The target is an HTH deoR-type domain-containing protein from Bacillales. The binding site lies in its C-terminal portion, where helices, strands and loops present a mixture of hydrophobic and charged residues, many of the latter acidic.

Target sequence: MLPKERRRWIELEIMNQGKVDIEKLSKQLNVSAMTIRRDLAELEKEGKVVRIYGGAIYPKSLIQETPYIEKKGKNIRQKKAIARRALEFIPKRANIILDSGTTTMEMAKLLKDREDLTIITNDIKIAAKLTESRLKLIVTGGELQNNVGTLYGWPTQEFLKNIHADIFFLGAHAVDIESGVTAPTFEKSFIKRLMIQAAETTWLLADSSKFNQKAFSFVCDLSILEGIITDSGLSKEEKNRYEDYVTICSVYGD

The binder was a nanobody, whose three variable loops are called CDR1, CDR2 and CDR3.

Starting sequence: QVQLVESGGGMVQPGGSLRLSCAASGFSVRSNQIHWVRRAPGKGPEWVSTIRGPLGKISYADSVEGRFTISRDNAKNTLYLQMNSLKPEDTALYYCAKPGLFSRRGELDYWGQGTQVTVSS

Predicted starting complex, target first:
Amino acid sequence: MLPKERRRWIELEIMNQGKVDIEKLSKQLNVSAMTIRRDLAELEKEGKVVRIYGGAIYPKSLIQETPYIEKKGKNIRQKKAIARRALEFIPKRANIILDSGTTTMEMAKLLKDREDLTIITNDIKIAAKLTESRLKLIVTGGELQNNVGTLYGWPTQEFLKNIHADIFFLGAHAVDIESGVTAPTFEKSFIKRLMIQAAETTWLLADSSKFNQKAFSFVCDLSILEGIITDSGLSKEEKNRYEDYVTICSVYGD
Amino acid sequence: QVQLVESGGGMVQPGGSLRLSCAASGFSVRSNQIHWVRRAPGKGPEWVSTIRGPLGKISYADSVEGRFTISRDNAKNTLYLQMNSLKPEDTALYYCAKPGLFSRRGELDYWGQGTQVTVSS
Repeated sequence: MLPKERRRWIELEIMNQGKVDIEKLSKQLNVSAMTIRRDLAELEKEGKVVRIYGGAIYPKSLIQETPYIEKKGKNIRQKKAIARRALEFIPKRANIILDSGTTTMEMAKLLKDREDLTIITNDIKIAAKLTESRLKLIVTGGELQNNVGTLYGWPTQEFLKNIHADIFFLGAHAVDIESGVTAPTFEKSFIKRLMIQAAETTWLLADSSKFNQKAFSFVCDLSILEGIITDSGLSKEEKNRYEDYVTICSVYGD
Repeated sequence: QVQLVESGGGMVQPGGSLRLSCAASGFSVRSNQIHWVRRAPGKGPEWVSTIRGPLGKISYADSVEGRFTISRDNAKNTLYLQMNSLKPEDTALYYCAKPGLFSRRGELDYWGQGTQVTVSS
């Protein structure tokens, strides 16, 4: 195994496991402990690990933007259950903003047979899913973020400033009691804030893996949300802590 | 434009009752977190009570629990504070306040002018 390939292997292992041990890596990769120490030193120079006695740990970091293809299969059962629950909060004949994201995509799939709704979105994949539906579909326009499939920029912003919706279904990368809802980029947080401003009410759709996480840019405090729809992955204690700040709707019986 | 207007203050004897109102405009009381906060003479602001969300989750400061009741009328877009068994220590300027859509945790961006409650013999 070439040194560059070995360092990539170590990087992926620490990302998946949270930490690595020099002696275990030495055995797994059939190289000396000194070779592993040098590899970890190189990875630390690149900011990819934090060295500790006897190994390294994954640097605690803010949630990063990831490509859509990497997200779409993760936690799919939880996302489907959340989406089904969210439908219960839609008024008849509502104007709805659907945020970009994989959880809101599951919601769009469930809505495609409706005829009474207007759907507004900046996610071109959601728009494509709904092209053959009977829904009134409005796509915000704007600049496309490649590999994520969301529209942003000045045209998106101007459109959102000039509409009013009954309900916004917000997707999130990160939810935290202290930091609220956060997004990985300033551009995304700004667009999400405009959608919140455009809607009479806002629901957050977030599977339990998004809880106790932070990303780069502030979207909103939890207190402005109508509630959070999540799966059953939060413990009773976690749910109780969040319920001091926001209503939590857990999905049961899947 | 967000506005909060308190009313219902006045003078009352110890053991008496008052009902404060907070008329809201520019936002819905049903979907917002709204607080009663008071400021006694020579003291900083003291949180009194909160109501939030469509389910109307309520909390009280220990000093008022059992004596004060927060409520709202969503149709009139108005928040209330029923104050019973009033004590001299309850003398304060009472405000309703809320965070802005993009306030950080603990920040209250919008305040009314306040209504004076005086409890004395």

Nothing here was measured in an experiment: structures and outcomes alike were computed predictions.

In the starting model, Q33 of the binder's CDR1 lay against target S223. In CDR2, P54 and L55 touched target E226 and T247, while R52 and K57 hydrogen-bonded to the target backbone around E243. CDR3 reached target R193, I196, Q197, F218, D221 and Y245. This design was the first running best.

## Mutant 1: P54I

P54I, in CDR2, outperformed the starting design in silico by a wide margin. Proline had only rested against target E226. Isoleucine kept that contact, reached target T201 and formed a hydrogen bond from its backbone to E226. The neighbouring binder residue L55 gained a similar bond, although R52 stopped packing against target Y245. Proline lacks a backbone NH and restricts the chain, so replacing it probably let the loop present its backbone to the target. P54I was carried forward.

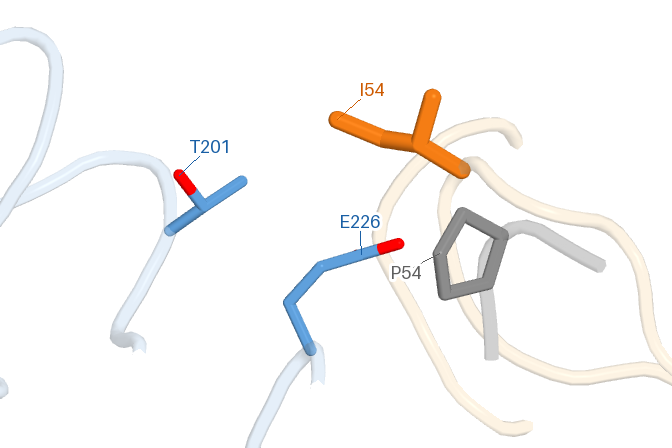
P54I beside target T201 and E226, with the old side chain in gray, the new one in orange and target residues in blue. Here and below, any dashes link polar atoms that lie close in one sampled model; some don't hold up in repeat predictions, and the text doesn't count them.

## Mutant 2: F102W

With F102W in CDR3, predicted binding was essentially unchanged. Phenylalanine had touched target R193 and I196. Tryptophan touched only R193, and binder L101 took over the contact with I196. The larger ring apparently added nothing useful, and the running best stayed as it was.

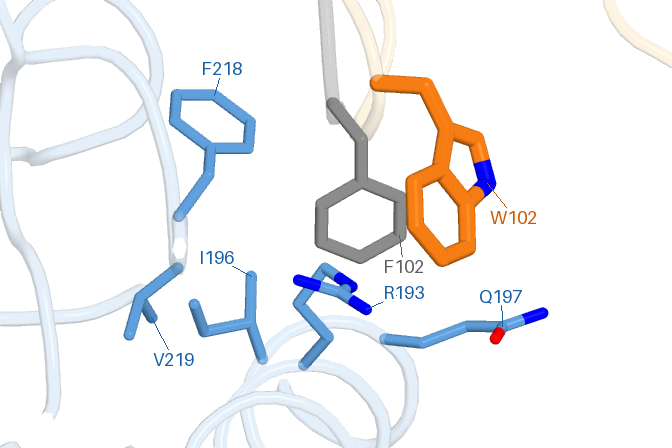
F102W with target R193, I196, Q197, F218 and V219.

## Mutant 3: F102L

The F102L mutant was expected to be a stronger binder than the running best. Leucine also kept target R193 and gave up I196, but now binder L101 packed against both, and binder S31 reached target E200. Since position 102 itself gained no contact, the smaller side chain may have helped by letting other residues settle against the target. The running best now carried P54I and F102L.

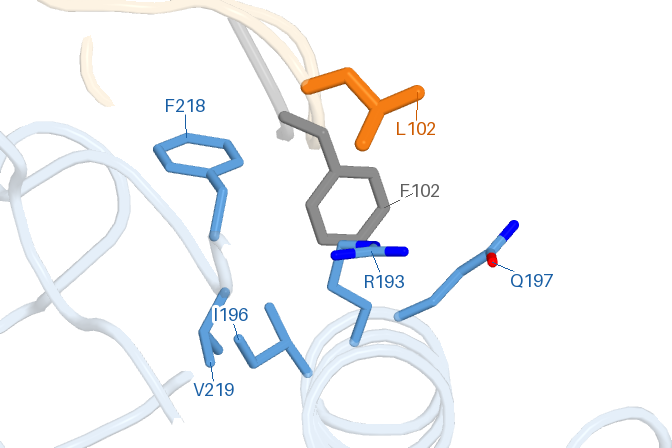
F102L with target R193, I196, Q197, F218 and V219.

## Mutant 4: R105W

R105W, in CDR3, greatly underperformed in silico. In the running best, R105 lay against target I177, E178 and Y245, formed a salt bridge with E178 and hydrogen-bonded through its backbone to D221. Tryptophan retained only the backbone bond and the packing against E178. Binder K57 also lost its hydrogen bond to the backbone of target E243. A rigid, neutral ring seemed a poor substitute for a flexible chain with a positive tip, and the mutation was dropped.

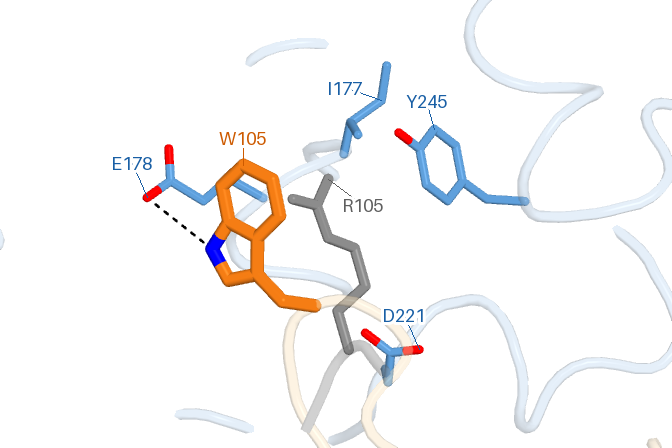
R105W among target I177, E178, D221 and Y245.

## Mutant 5: I34V

I34V, in CDR1, performed about as well as the running best in silico. Neither side chain made a lasting contact with the target, which probably explains why trimming a methyl group mattered so little. Isoleucine was retained.

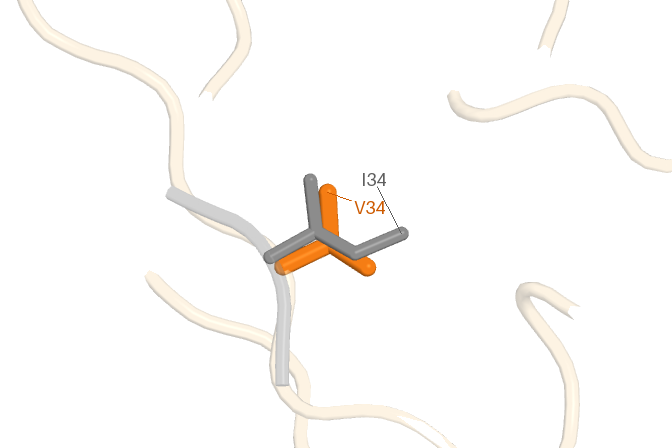
I34V, with no target residue near enough to be drawn.

## Mutant 6: I54P

Restoring the original proline with I54P gave a design expected to be a much weaker binder. Isoleucine had packed against target T201 and bonded through its backbone to E226, whereas the mutant could not be placed reliably on the target. There were thus no new contacts to inspect, but the result agreed with the first mutant in suggesting that proline hindered this loop. I54 stayed.

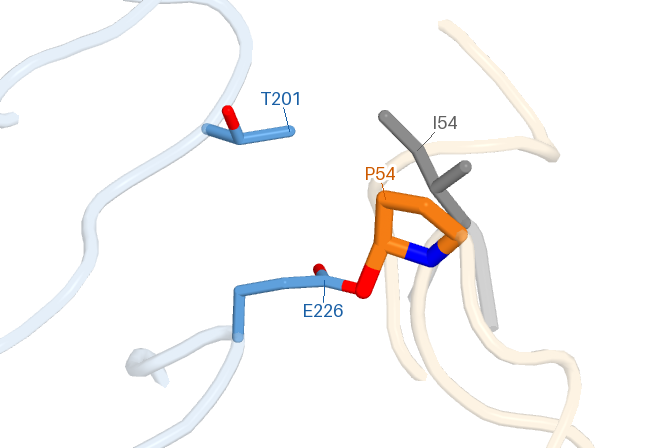
I54P beside target T201 and E226.

## Mutant 7: G53L and G100L

The combination of G53L in CDR2 and G100L in CDR3 underperformed severely in silico. The glycines had only grazed target E226 and I224, respectively, and with the leucines no dependable binding arrangement emerged. Glycine fits tight spaces and allows unusual backbone angles, so crowding or a change in loop shape was plausible. Neither mutation could be blamed individually, and neither was kept.

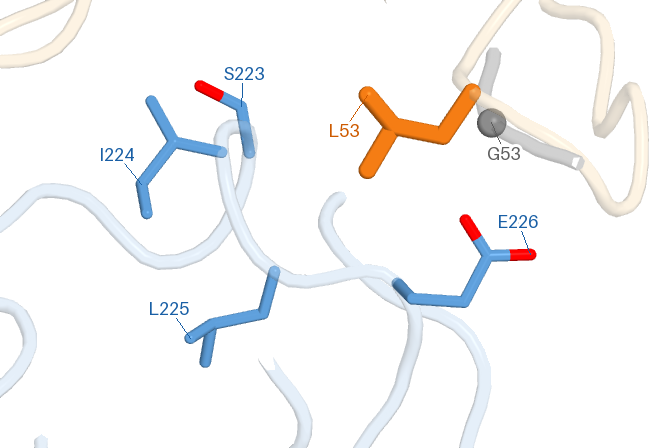
G53L with target S223, I224, L225 and E226.

## Mutant 8: S31R

A much weaker binder was predicted for S31R, in CDR1. Serine had nestled against target E200, hydrogen-bonding to both its side chain and its backbone. Arginine touched E200 and T201 but made neither bond, and binder R52 lost its bond to the backbone of target Y245. Placing a positive charge near a glutamate did not produce a salt bridge here. The short hydroxyl group probably suited the geometry better, and S31 remained.

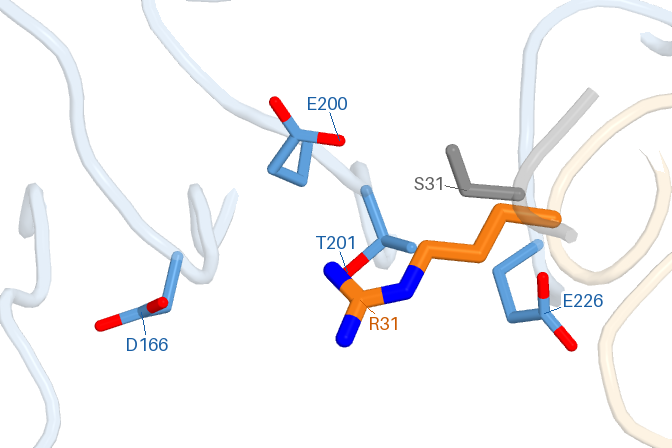
S31R with target D166, E200, T201 and E226.

## Mutant 9: L55R

L55R, in CDR2, fell far short of the running best in silico. Leucine had rested against target W203 while its backbone bonded to E226. The arginine mutant had no trustworthy position on the target. Losing a compact hydrophobic partner for the tryptophan ring may have unsettled this part of the interface. The mutation was discarded.

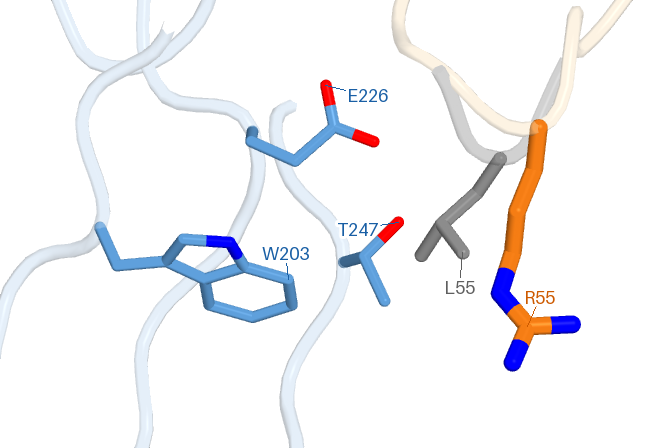
L55R near target W203, E226 and T247.

## Mutant 10: G53H

G53H left predicted binding about level with the running best. Where glycine had only brushed target E226, histidine packed against I224, L225 and E226 and hydrogen-bonded to the backbones of I224 and L225. However, binder I54 lost its contact with target T201, and K57 lost its bond to the backbone of target E243. The gains and losses may have cancelled. Position 53 could evidently hold a larger residue, but the running best kept glycine.

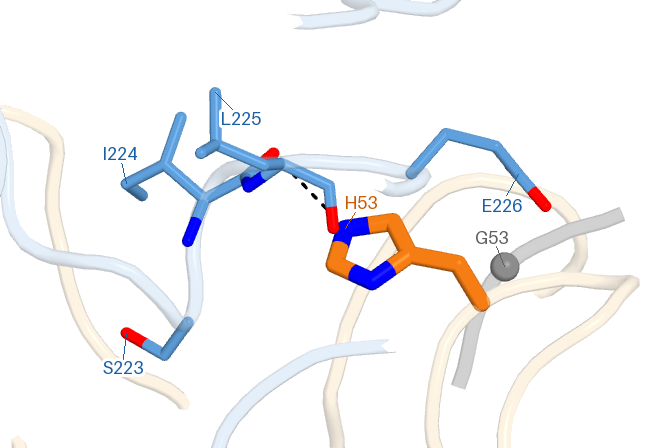
G53H with target S223, I224, L225 and E226.

## Mutant 11: R105D

The R105D mutant was expected to bind far more weakly. Arginine had paired with target E178 and packed against I177 and Y245, while aspartate yielded no reliable model of the complex. A short, negative side chain near target E178 and D221 would probably be repelled, besides giving up much of that packing. R105D was set aside.

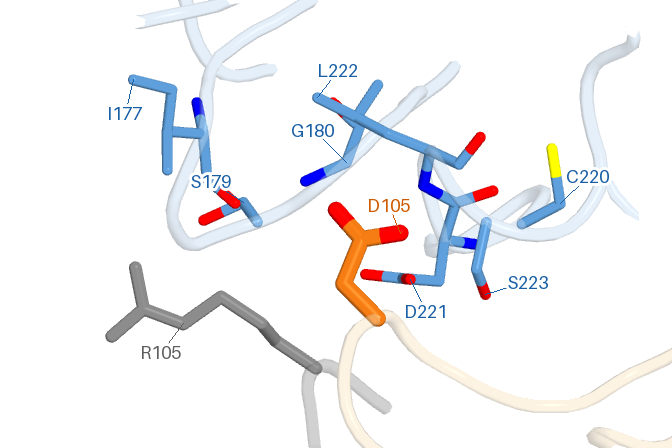
R105D laid onto the earlier design's pose, with target residues including I177, C220, D221 and S223.

## Mutant 12: I54L

I54L underperformed the running best in silico. Leucine preserved the packing against target T201 and the backbone bond to E226, and it also packed against E226, so the contacts did not explain the decline. Isoleucine branches closer to the backbone and may have shaped the loop more favorably. It was retained.

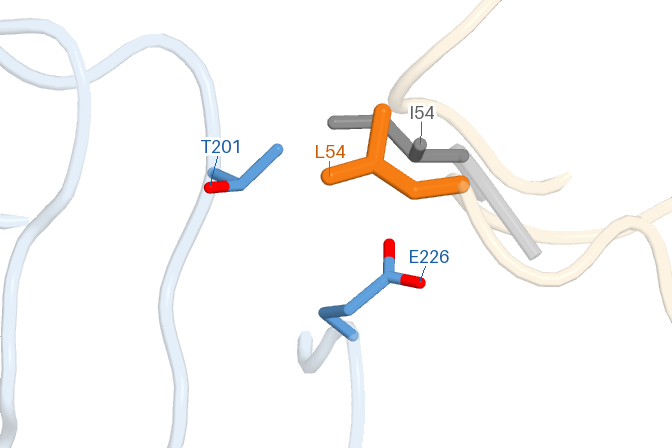
I54L beside target T201 and E226.

## Mutant 13: I54F

For I54F, the prediction was a weaker binder. Phenylalanine maintained the backbone bond to target E226 but lost isoleucine's contact with T201. Together with the leucine result, this suggested that side-chain shape mattered here beyond simple hydrophobicity. The running best was unchanged.

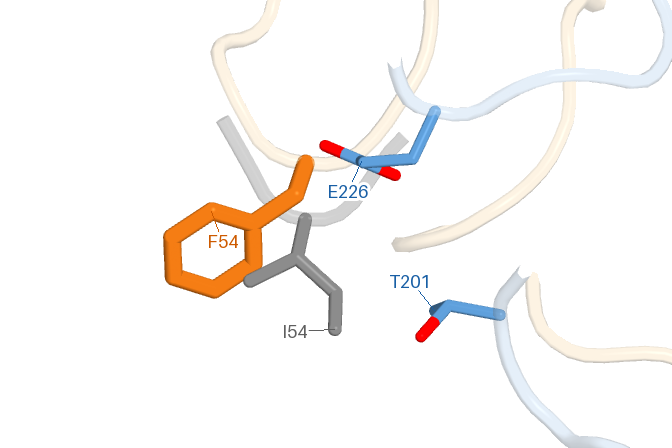
I54F beside target T201 and E226.

## Mutant 14: Q33E

Q33E, in CDR1, underperformed in silico. Glutamate lay against target S223 just as glutamine had, but binder R52 lost its hydrogen bond to the backbone of target Y245. The two side chains are similar in shape, so the likeliest cost was the added negative charge facing an already acidic site. Q33 was kept.

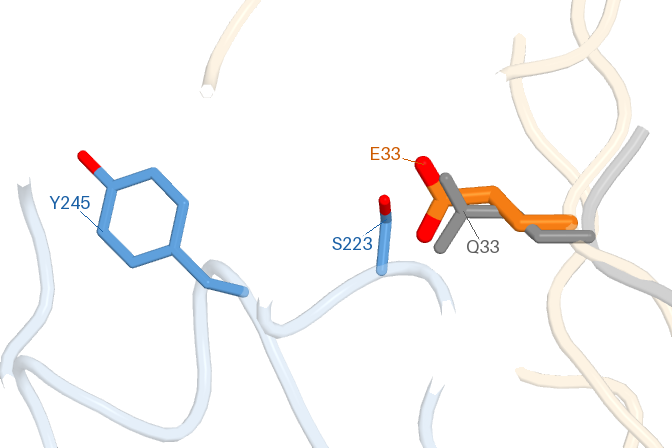
Q33E with target S223 and Y245.

## Mutant 15: G100P

G100P, in CDR3, was expected to make a much weaker binder. Glycine had made only glancing contact with target I224, and the proline mutant found no well-defined placement. With so little direct contact to lose, the cause may have been a loop conformation that proline could not adopt. The mutation was not carried forward.

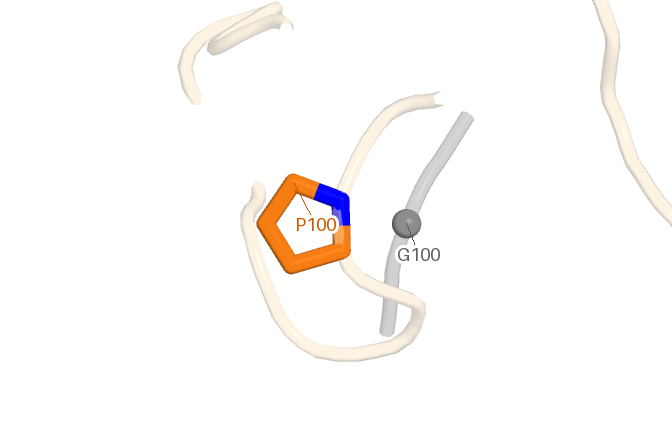
G100P, with no target residue close enough to be shown.

## Mutant 16: S28N and R105K

Together, S28N in CDR1 and R105K in CDR3 outperformed the running best in silico. Serine had scarcely reached target E200, whereas asparagine packed against it and formed a hydrogen bond. Lysine reproduced arginine's contacts, including the salt bridge with target E178 and the backbone bond to D221. Elsewhere, binder P99 gained contact with target S223, and R52 lost its bond to the backbone of target Y245. The new bond to E200 was an appealing explanation, but neither mutation was tested alone, so the credit could not be divided. Both were kept.

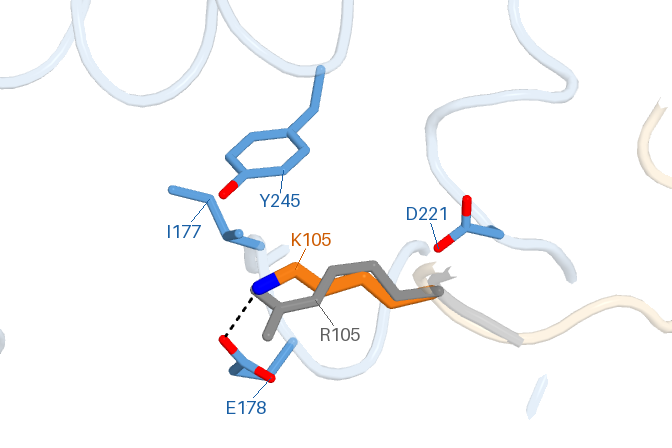
R105K among target I177, E178, D221 and Y245.

## The final design and what the target wants

The best design overall carried S28N, P54I, F102L and R105K. It was expected to be a much stronger binder than the starting design, and its interface was predicted with confidence.

Final sequence: QVQLVESGGGMVQPGGSLRLSCAASGFNVRSNQIHWVRRAPGKGPEWVSTIRGILGKISYADSVEGRFTISRDNAKNTLYLQMNSLKPEDTALYYCAKPGLLSRKGELDYWGQGTQVTVSS

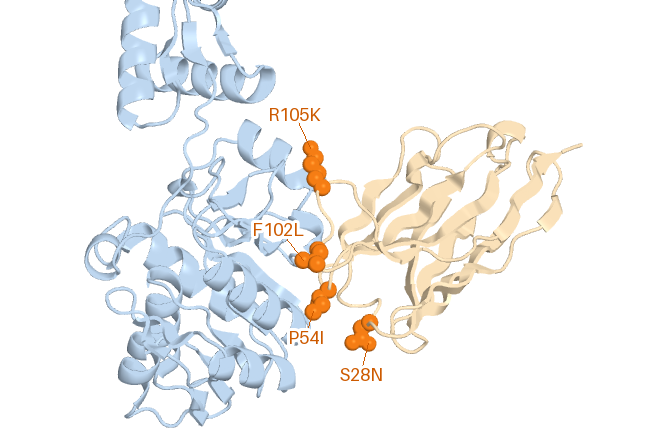
The whole final complex, with the target in pale blue, the binder in pale orange and the side chains that differ from the start as orange spheres.

In CDR2, the predictions favored hydrophobic residues whose backbones could hydrogen-bond to target E226. Isoleucine was the best residue tried at binder position 54, against target T201, and leucine suited position 55, against W203. Binder R52 and K57 engaged target E243, though neither was varied.

In CDR1, the favored design placed small, neutral hydrogen-bonding residues, N28 and S31, beside target E200, and an uncharged Q33 against S223. In CDR3, the predictions preferred leucine to an aromatic ring at position 102, with L101 covering target R193, I196 and Q197. At position 105 they favored a long, positive side chain, lysine or arginine, able to pair with target E178 while lying against I177 and Y245.

The predictions argued against proline at binder positions 54 and 100, acidic residues at 33 and 105, tryptophan at 105, and leucines at 53 and 100 together. They also disfavored arginine at 31 and 55, so even at this acidic site, positive charge was best placed where it could form a salt bridge.